Engineer: The target is Carrier domain-containing protein.

Target sequence: MSTSWGPDFEEVVRGFLPFLDEGEPLTAETDLRDAGLDSLGTVELLGKLEAQYDVRFADEALSPETFTTPGTLWAAVARLSETQAH

Starting nanobody, numbered sequentially along the chain: QVQLVESVGGLVQPGDSLRLSCAASGPYFGILNMAWFRQVPGKEREFVSHINTDGSTKYADSVEGRFTISRDSAKRTVYLQMNTLAPEDTAAYYCAAGIFSEFDAEWEPEVISWGQGTLVTVSS

Co-folded model of the target and the binder:
């Protein structure tokens, strides 16, 4: 596994990807849409990530590109964790 | 979650104009693509127009040239300017929000929130 995230992130994200098989790797380049992420799942995923990493996705912190891959999604979480840490 | 509230519609005459608005509240407005749908009683809800976060728009053939969709991010509001109204435009108009709107045929499965609907009546 060559990812920058840990197993907690991967477990949360996989829960919203019904087309990704259990044995199939989740990579930084996996297309989240092709793996089955839909609009309602995206809202729920964001809420779970906020709770998991104690971050808040303000309107300006998100863009359409955020949900393209696990790599772009993790980069957003990691950036918010650094800028919102106390 | 995301809540959408449409303006009051109205009763107008053929040829009149009317502007609808839809105010969004709740999280994640910055990634919401917004749309208008309409439904005549006894018929399926039909697509009218959408506007994406990048400002790109799309219109149903039946309204193109007469209706204009726009958005104001500071007010978290989407507008539908309806010009040259005709009796066939009589319907309940619904505001809708979604994240993945680039699949035209798949818009309804991607809607995460609907407004309550507002009635527009164009007298015959």
């Amino acid at each position: 596994m060559s990812t920058s995230w840990g197993p907690d992130f991967e477990e949360v994200v996989r829960g919203f990807l019904p087309f990704l098989d259990e044995g199939e790797p989740l990579t930084a380049e996996t297309d989240l849409r092709d793996a089955g992420l839909d609009s309602l799942g995206t809202v729920e995923l964001l809420g779970k990530l906020e709770a998991q990493y104690d971050v808040r996705f303000a309107d300006e912190a998100l863009s359409p590109e955020t949900f393209t891959t696990p790599g772009t999604l993790w980069a957003a979480v990691a950036r918010l964790s650094e800028t919102q840490a106390h | 979650q995301v809540q959408l509230v449409e303006s009051v519609g109205g009763l107008v005459q053929p040829g009149d104009s009317l502007r609808l608005s839809c105010a969004a509240s709740g999280p994640y407005f910055g990634i919401l693509n917004m749309a208008w749908f309409r439904q005549v009683p006894g018929k399926e809800r039909e697509f009218v127009s959408h506007i994406n976060t990048d400002g790109s728009t799309k219109y149903a053939d039946s309204v193109e040239g007469r209706f204009t969709i726009s958005r104001d991010s500071a007010k978290r509001t989407v507008y539908l300017q309806m010009n040259t109204l005709a009796p066939e435009d009589t319907a309940a108009y619904y505001c809708a929000a979604g994240i993945f709107s680039e699949f035209d045929a798949e818009w309804e499965p991607e809607v995460i929130s609907w407004g309550q609907g507002t009635l527009v009546t164009v007298s015959s």

Every gain, loss or neutral effect described here is a computational estimate rather than a measurement, as is every structure.

The first mutant combines Tyr28→Phe and Phe103→Leu in the nanobody. Tyr28, in CDR1, rests against the target's Val43, Leu46, Phe57 and Leu62 and hydrogen-bonds to Glu50, while Phe103, in CDR3, has no stable target contact. How does it fare?

Analyst: It ranks lower than the starting design, and no reliable binding pose emerges. Phenylalanine lacks tyrosine's hydroxyl, so losing the bond to target Glu50 is a plausible cause, though Leu103 could also disturb CDR3.

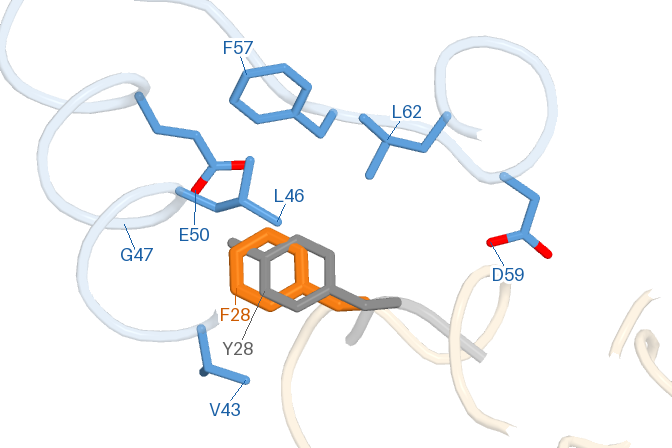
Tyr28→Phe near target Val43, Leu46, Glu50 and Leu62, with the old side chain gray, the new one orange and target residues blue. Each close-up shows one of several predicted models, with close polar atoms joined by dashes; only those that persist from model to model count as bonds in the text.

Engineer: What about Ile112→Thr alone? This CDR3 isoleucine lies against the target's Ser39 and Leu40.

Analyst: Predicted affinity falls, and the complex cannot be modelled with confidence. Threonine is branched like isoleucine but smaller and polar, so it probably covers the target's hydrophobic Leu40 less well. The starting design remains the running best.

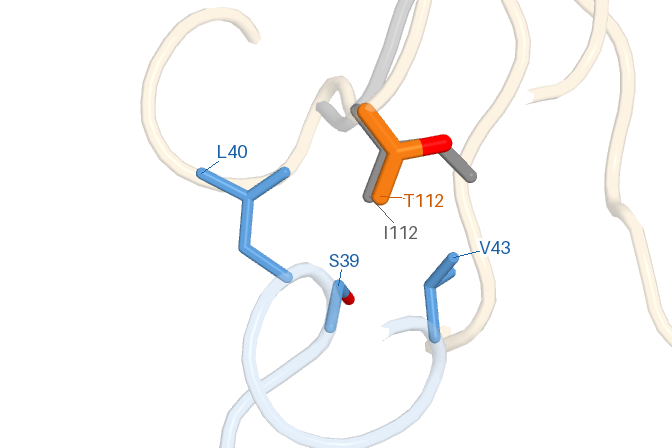
Ile112→Thr with target Ser39, Leu40 and Val43.

Engineer: Next come Gly30→Ser and Ile99→Val. Gly30, in CDR1, only grazes target Asp59. Ile99, in CDR3, sits against target Ser39 and Thr42, and its backbone hydrogen-bonds to Ser39.

Analyst: The pair is predicted to be strongly beneficial and becomes the running best. Ser30 leans on target Asp59 and hydrogen-bonds to the backbone of Asp59 and Leu62. Val99 keeps the old contacts and adds target Phe67, which the nanobody's Phe100 now reaches too. Serine may anchor CDR1 while the smaller valine lets CDR3 settle closer, but their contributions cannot be separated.

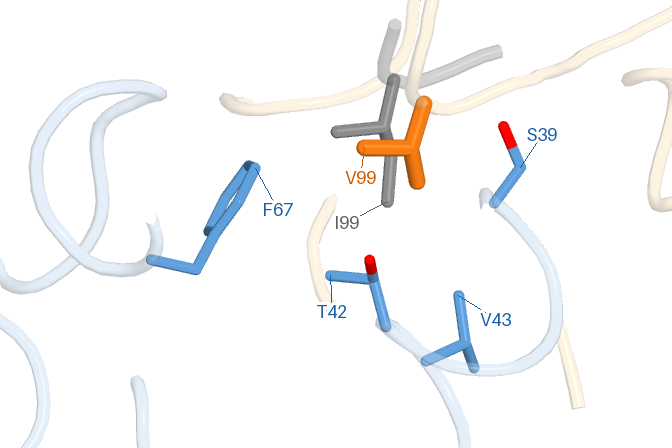
Ile99→Val with target Ser39, Thr42, Val43 and Phe67.

Engineer: On that background, what do Tyr28→His and Phe100→Gln do? Tyr28 now hydrogen-bonds to the target's Gly47 backbone as well as Glu50, beside Val43, Leu46 and Leu62. Phe100, in CDR3, contacts target Arg33, Asp38, Ser39 and Phe67, with a backbone hydrogen bond to Ser39.

Analyst: They are expected to hurt badly, leaving no trustworthy pose. Both replace large aromatic side chains with smaller, more polar ones, which likely weakens packing in both loops. Either could be responsible.

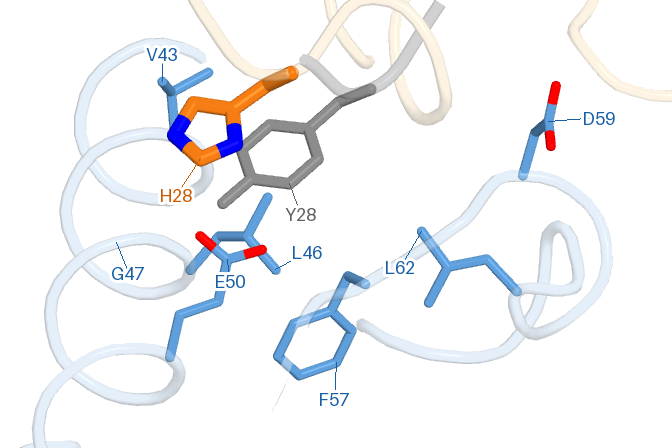
Tyr28→His with target Val43, Leu46, Gly47, Glu50 and Leu62.

Engineer: And Gly98→Ala? That CDR3 glycine just brushes target Ser39.

Analyst: This mutant ranks higher and takes over as the running best. Ala98 also only brushes Ser39, so contacts do not explain the gain. Alanine permits fewer backbone conformations than glycine and may steady the loop.

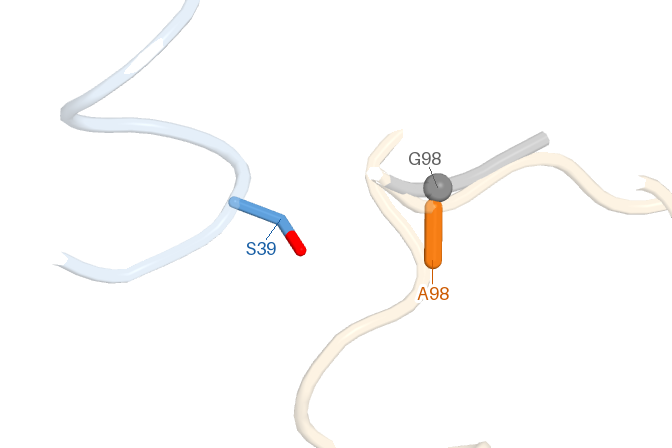
Gly98→Ala beside target Ser39.

Engineer: With Ala98 in place, consider Glu102→Asp and Val111→Ile, both in CDR3. Glu102 forms a salt bridge with target Arg33, and Val111 has no persistent contact.

Analyst: The combination is predicted to be neutral and is not carried forward. Neither new residue holds a contact with the target. Aspartate keeps the charge but is probably too short to reach Arg33, and that salt bridge seems to matter little.

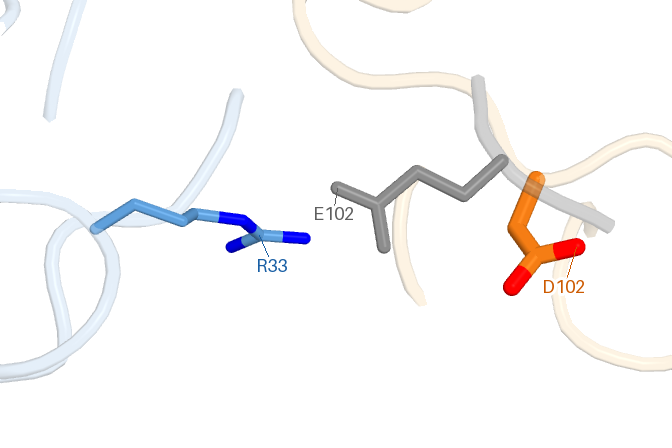
Glu102→Asp with target Arg33.

Engineer: How about Tyr28→Trp with Ile112→Gly? Tyr28 nestles among target Val43, Leu46, Phe57 and Leu62, bonded to Gly47 and Glu50, while Ile112 covers target Ser39 and Leu40.

Analyst: Predicted affinity falls sharply, with no dependable pose. Tryptophan is bulkier and lacks the hydroxyl, while glycine removes the side chain that meets Leu40. Position 112 has already proved sensitive in the predictions, so tryptophan need not be the cause.

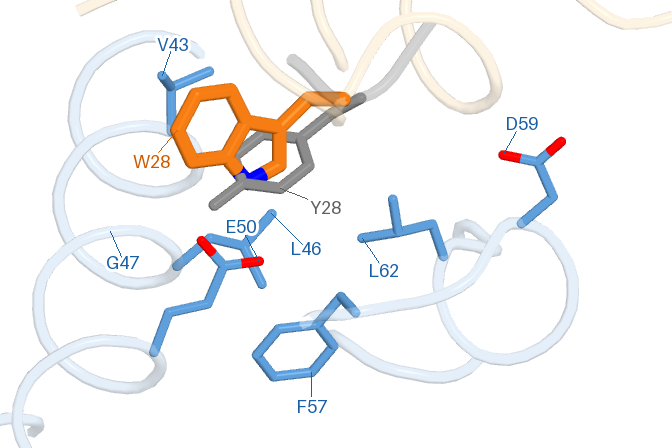
Tyr28→Trp with target Val43, Leu46, Glu50, Phe57 and Leu62.

Engineer: What if Ile112→Arg is the only substitution at that contact with target Ser39 and Leu40?

Analyst: It ranks far lower, and its placement on the target is uncertain. A long, charged side chain is probably a poor partner for Leu40. Together with the threonine result, this suggests a preference for a compact hydrophobic residue.

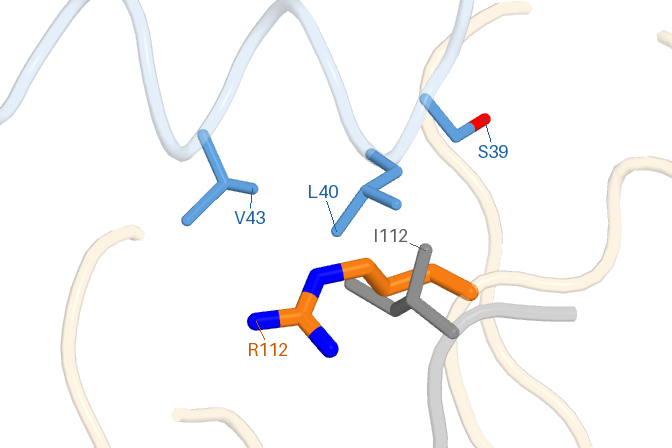
Ile112→Arg with target Ser39, Leu40 and Val43.

Engineer: In CDR1, take Phe29→Arg and Ser30→Tyr. Phe29 hydrogen-bonds to target Asp59 through its own backbone, and Ser30 rests on Asp59 and bonds to that residue's backbone.

Analyst: These are predicted to be highly deleterious, and no convincing pose is found. Arginine might seem to suit an aspartate, but the existing bond at position 29 does not use the side chain. Losing phenylalanine may reshape the loop, or tyrosine may not fit where serine does.

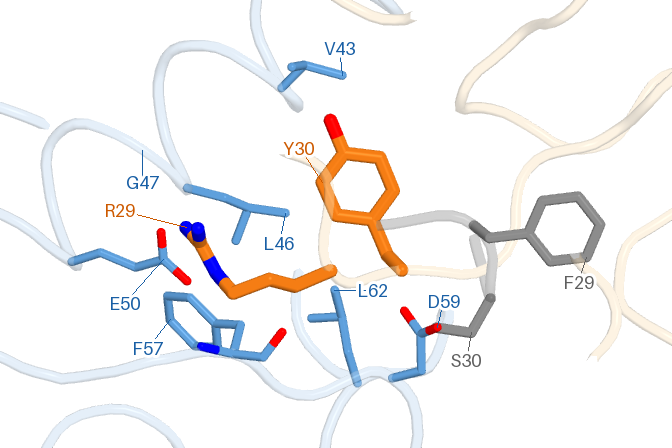
Ser30→Tyr and Phe29→Arg laid onto the earlier design's pose, near target Phe57, Asp59 and Leu62.

Engineer: What happens with Val99→Ser and Glu110→Lys in CDR3? Val99 touches target Ser39, Thr42 and Phe67. Glu110 makes a salt bridge with target Arg33 and hydrogen-bonds to both the side chain and backbone of Ser39.

Analyst: The mutant drops far below the running best in the ranking and has no well-defined pose. Lysine puts a positive charge near Arg33 and cannot accept hydrogen bonds as a carboxylate does, while serine gives up nonpolar surface against Phe67. Both are plausible causes.

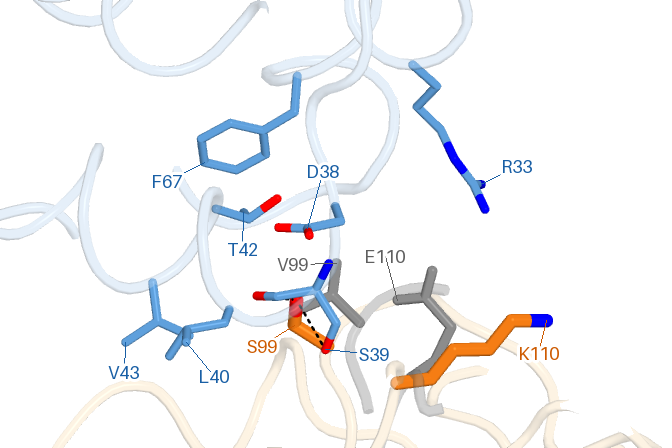
Val99→Ser and Glu110→Lys with target Arg33, Ser39, Thr42 and Phe67.

Engineer: Now Thr53→Trp and Phe100→Trp. Thr53, in CDR2, hardly reaches target Pro64, and Phe100 lies against target Arg33, Asp38, Ser39 and Phe67.

Analyst: Predicted affinity falls steeply, despite new contacts. Trp53 rests on Pro64. Trp100 keeps the old contacts, reaches target Leu37, and adds hydrogen bonds to Thr42 and the backbone of Leu37 and Asp38. However, the nanobody's Phe29 loses its bond to target Asp59, and Val99 leaves Phe67. The added bulk may displace the loops, although which tryptophan matters is unclear.

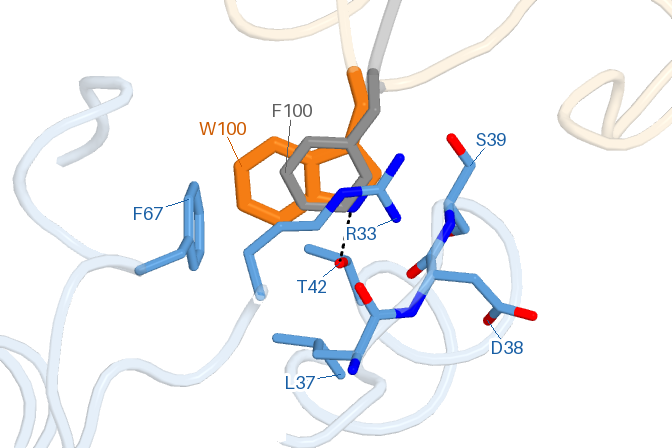
Phe100→Trp with target Arg33, Leu37, Asp38, Thr42 and Phe67.

Engineer: And Ile31→Lys with Glu102→Leu? Ile31, in CDR1, sits against target Leu62, Ser63 and Phe67, while Glu102 pairs with target Arg33.

Analyst: That is expected to hurt greatly, and the binding pose is unresolved. Lysine brings a charge to a largely hydrophobic patch. It is the likelier cause, since the Glu102 salt bridge has looked dispensable, but leucine could have a cost of its own.

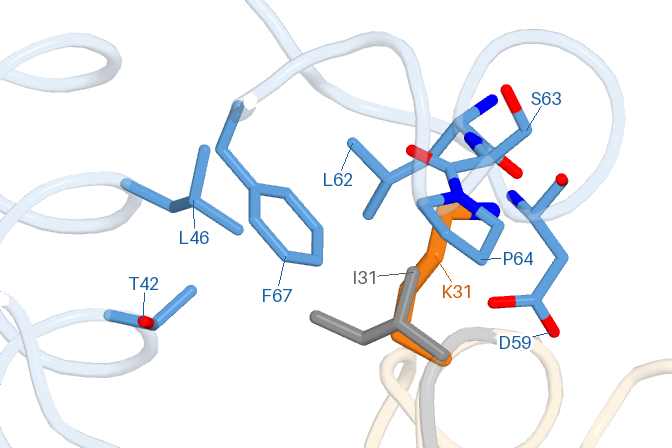
Ile31→Lys laid onto the earlier design's pose, with target Leu62, Ser63 and Phe67.

Engineer: What does Glu102→Asp do by itself, starting from the same salt bridge with target Arg33?

Analyst: The ranking is essentially unchanged, so Glu102 stays. Asp102 makes no lasting contact, and the nanobody's Glu110 gains some packing against target Ser39. Glu110 also pairs with Arg33, which may be why the bridge from position 102 can be spared.

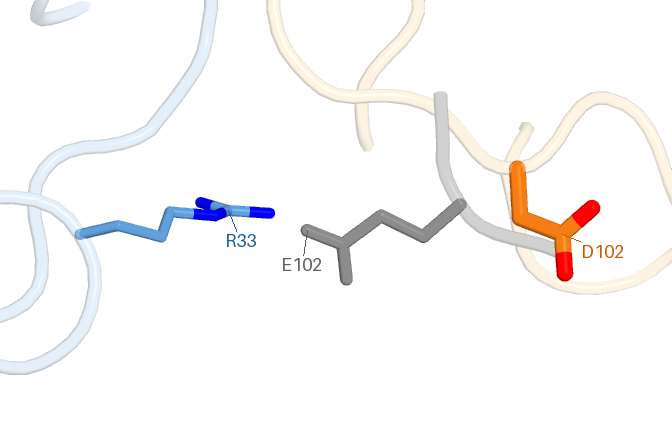
Glu102→Asp with target Arg33.

Engineer: What about its neighbour, Ser101→Asp? The serine has no regular contact with the target.

Analyst: It is predicted to be neutral and is not kept. Asp101 does not engage the target either, so the added charge probably sits in solvent.

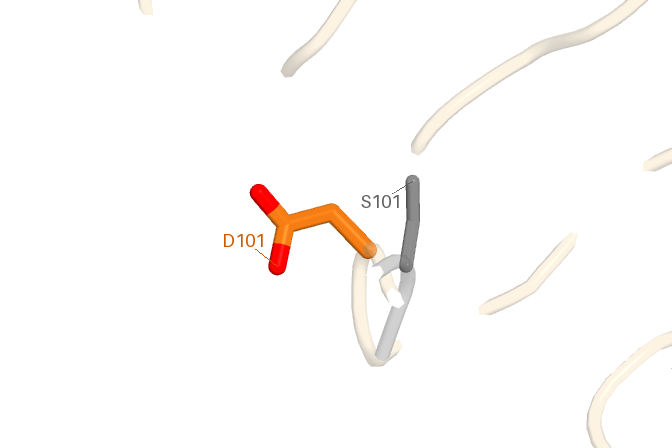
Ser101→Asp, with no target residue close enough to be drawn.

Engineer: Take Tyr28→Asn and Phe100→Ala. Tyr28 spans the target's Val43, Leu46, Glu50, Phe57 and Leu62, and Phe100 meets target Arg33, Asp38, Ser39 and Phe67.

Analyst: This mutant ranks much lower, without a credible pose. Asparagine can hydrogen-bond but lacks tyrosine's reach and ring, and alanine leaves only a methyl group. Both sites probably lose packing, in unknown proportions.

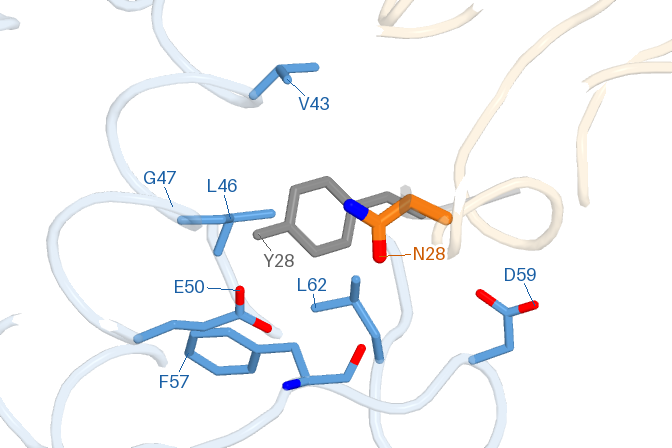
Tyr28→Asn laid onto the earlier design's pose, with target Val43, Leu46, Glu50 and Leu62.

Engineer: How do Ala98→Leu and Ala105→Pro fare in CDR3? Ala98 skims target Ser39, and Ala105 has no consistent contact.

Analyst: They are predicted to be severely deleterious. Their own contacts stay the same, but the nanobody's Tyr28 loses its bond to target Gly47, Val99 loses target Phe67, and Glu102 loses target Arg33. Leucine's bulk or proline's constrained backbone may distort CDR3 and shift the whole interface.

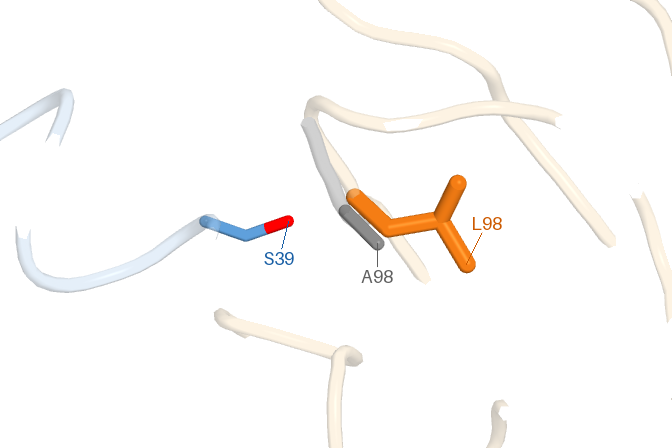
Ala98→Leu beside target Ser39.

Engineer: Next are Ile31→Leu and Phe100→Leu. Ile31 touches target Leu62, Ser63 and Phe67, and Phe100 touches target Arg33, Asp38, Ser39 and Phe67.

Analyst: There is a large fall in predicted affinity. Leu31 preserves its contacts, but Leu100 retains only Arg33. The nanobody's Tyr28 loses target Val43 and its bonds to Gly47 and Glu50, which a new backbone bond to Asp59 and added packing by Thr53 and Glu110 apparently cannot offset. The contacts point to position 100, without clearing Leu31.

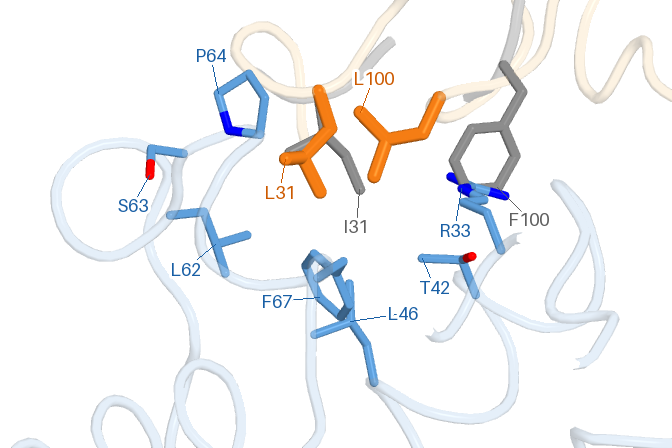
Ile31→Leu and Phe100→Leu with target Arg33, Leu62, Ser63 and Phe67.

Engineer: And if Phe100→Leu, at that same site, comes with Ala98→Gly, which restores the glycine that grazes target Ser39?

Analyst: The pair is expected to hurt substantially. Gly98 still only grazes Ser39. Leu100 touches target Asp38 and Phe67 and bonds to Arg33 through its own backbone, but loses Ser39. The nanobody's Glu102 and Glu110 both lose their salt bridges to Arg33, and Tyr28 loses target Phe57. Reversing the favourable Ala98 probably explains part of this, and leucine may fill the site less well than a flat ring.

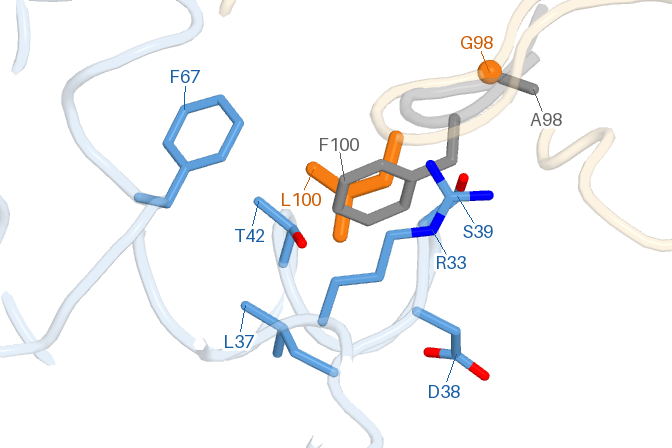
Phe100→Leu and Ala98→Gly with target Arg33, Asp38, Ser39 and Phe67.

Engineer: Which design is best overall?

Analyst: The one carrying Gly30→Ser, Ile99→Val and Gly98→Ala. It ranks far higher than the start, though its predicted interface is only moderately confident.

Its sequence: QVQLVESVGGLVQPGDSLRLSCAASGPYFSILNMAWFRQVPGKEREFVSHINTDGSTKYADSVEGRFTISRDSAKRTVYLQMNTLAPEDTAAYYCAAAVFSEFDAEWEPEVISWGQGTLVTVSS

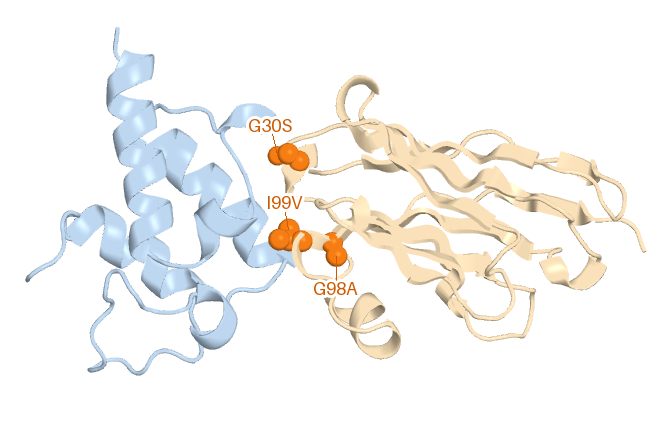
The final complex, with the target pale blue, the nanobody pale orange and side chains that differ from the start as orange spheres.

Engineer: So what does this target want from a binder?

Analyst: The predictions favor close-fitting CDR1 and CDR3 loops. In CDR1, that means Tyr28, whose ring meets the target's hydrophobic surface while its hydroxyl can reach Glu50, a small hydrogen-bonding Ser30, and hydrophobic Ile31 against target Leu62 and Phe67. The Phe29 backbone and framework Arg76 engage target Asp59.

In CDR3, they favor small Ala98, compact Val99, aromatic Phe100, acidic Glu110 against target Arg33 and Ser39, and hydrophobic Ile112 against target Leu40. Positions 101 and 102 tolerate aspartate without a predicted gain. The evidence is most direct for Ala98 and Ile112, since most other preferences rest on paired substitutions.

The predictions argue against polar or charged residues at the hydrophobic contacts, reversing the charge of Glu110, and shrinking Tyr28 or Phe100. They also disfavor adding bulk to these loops, even where it creates new contacts.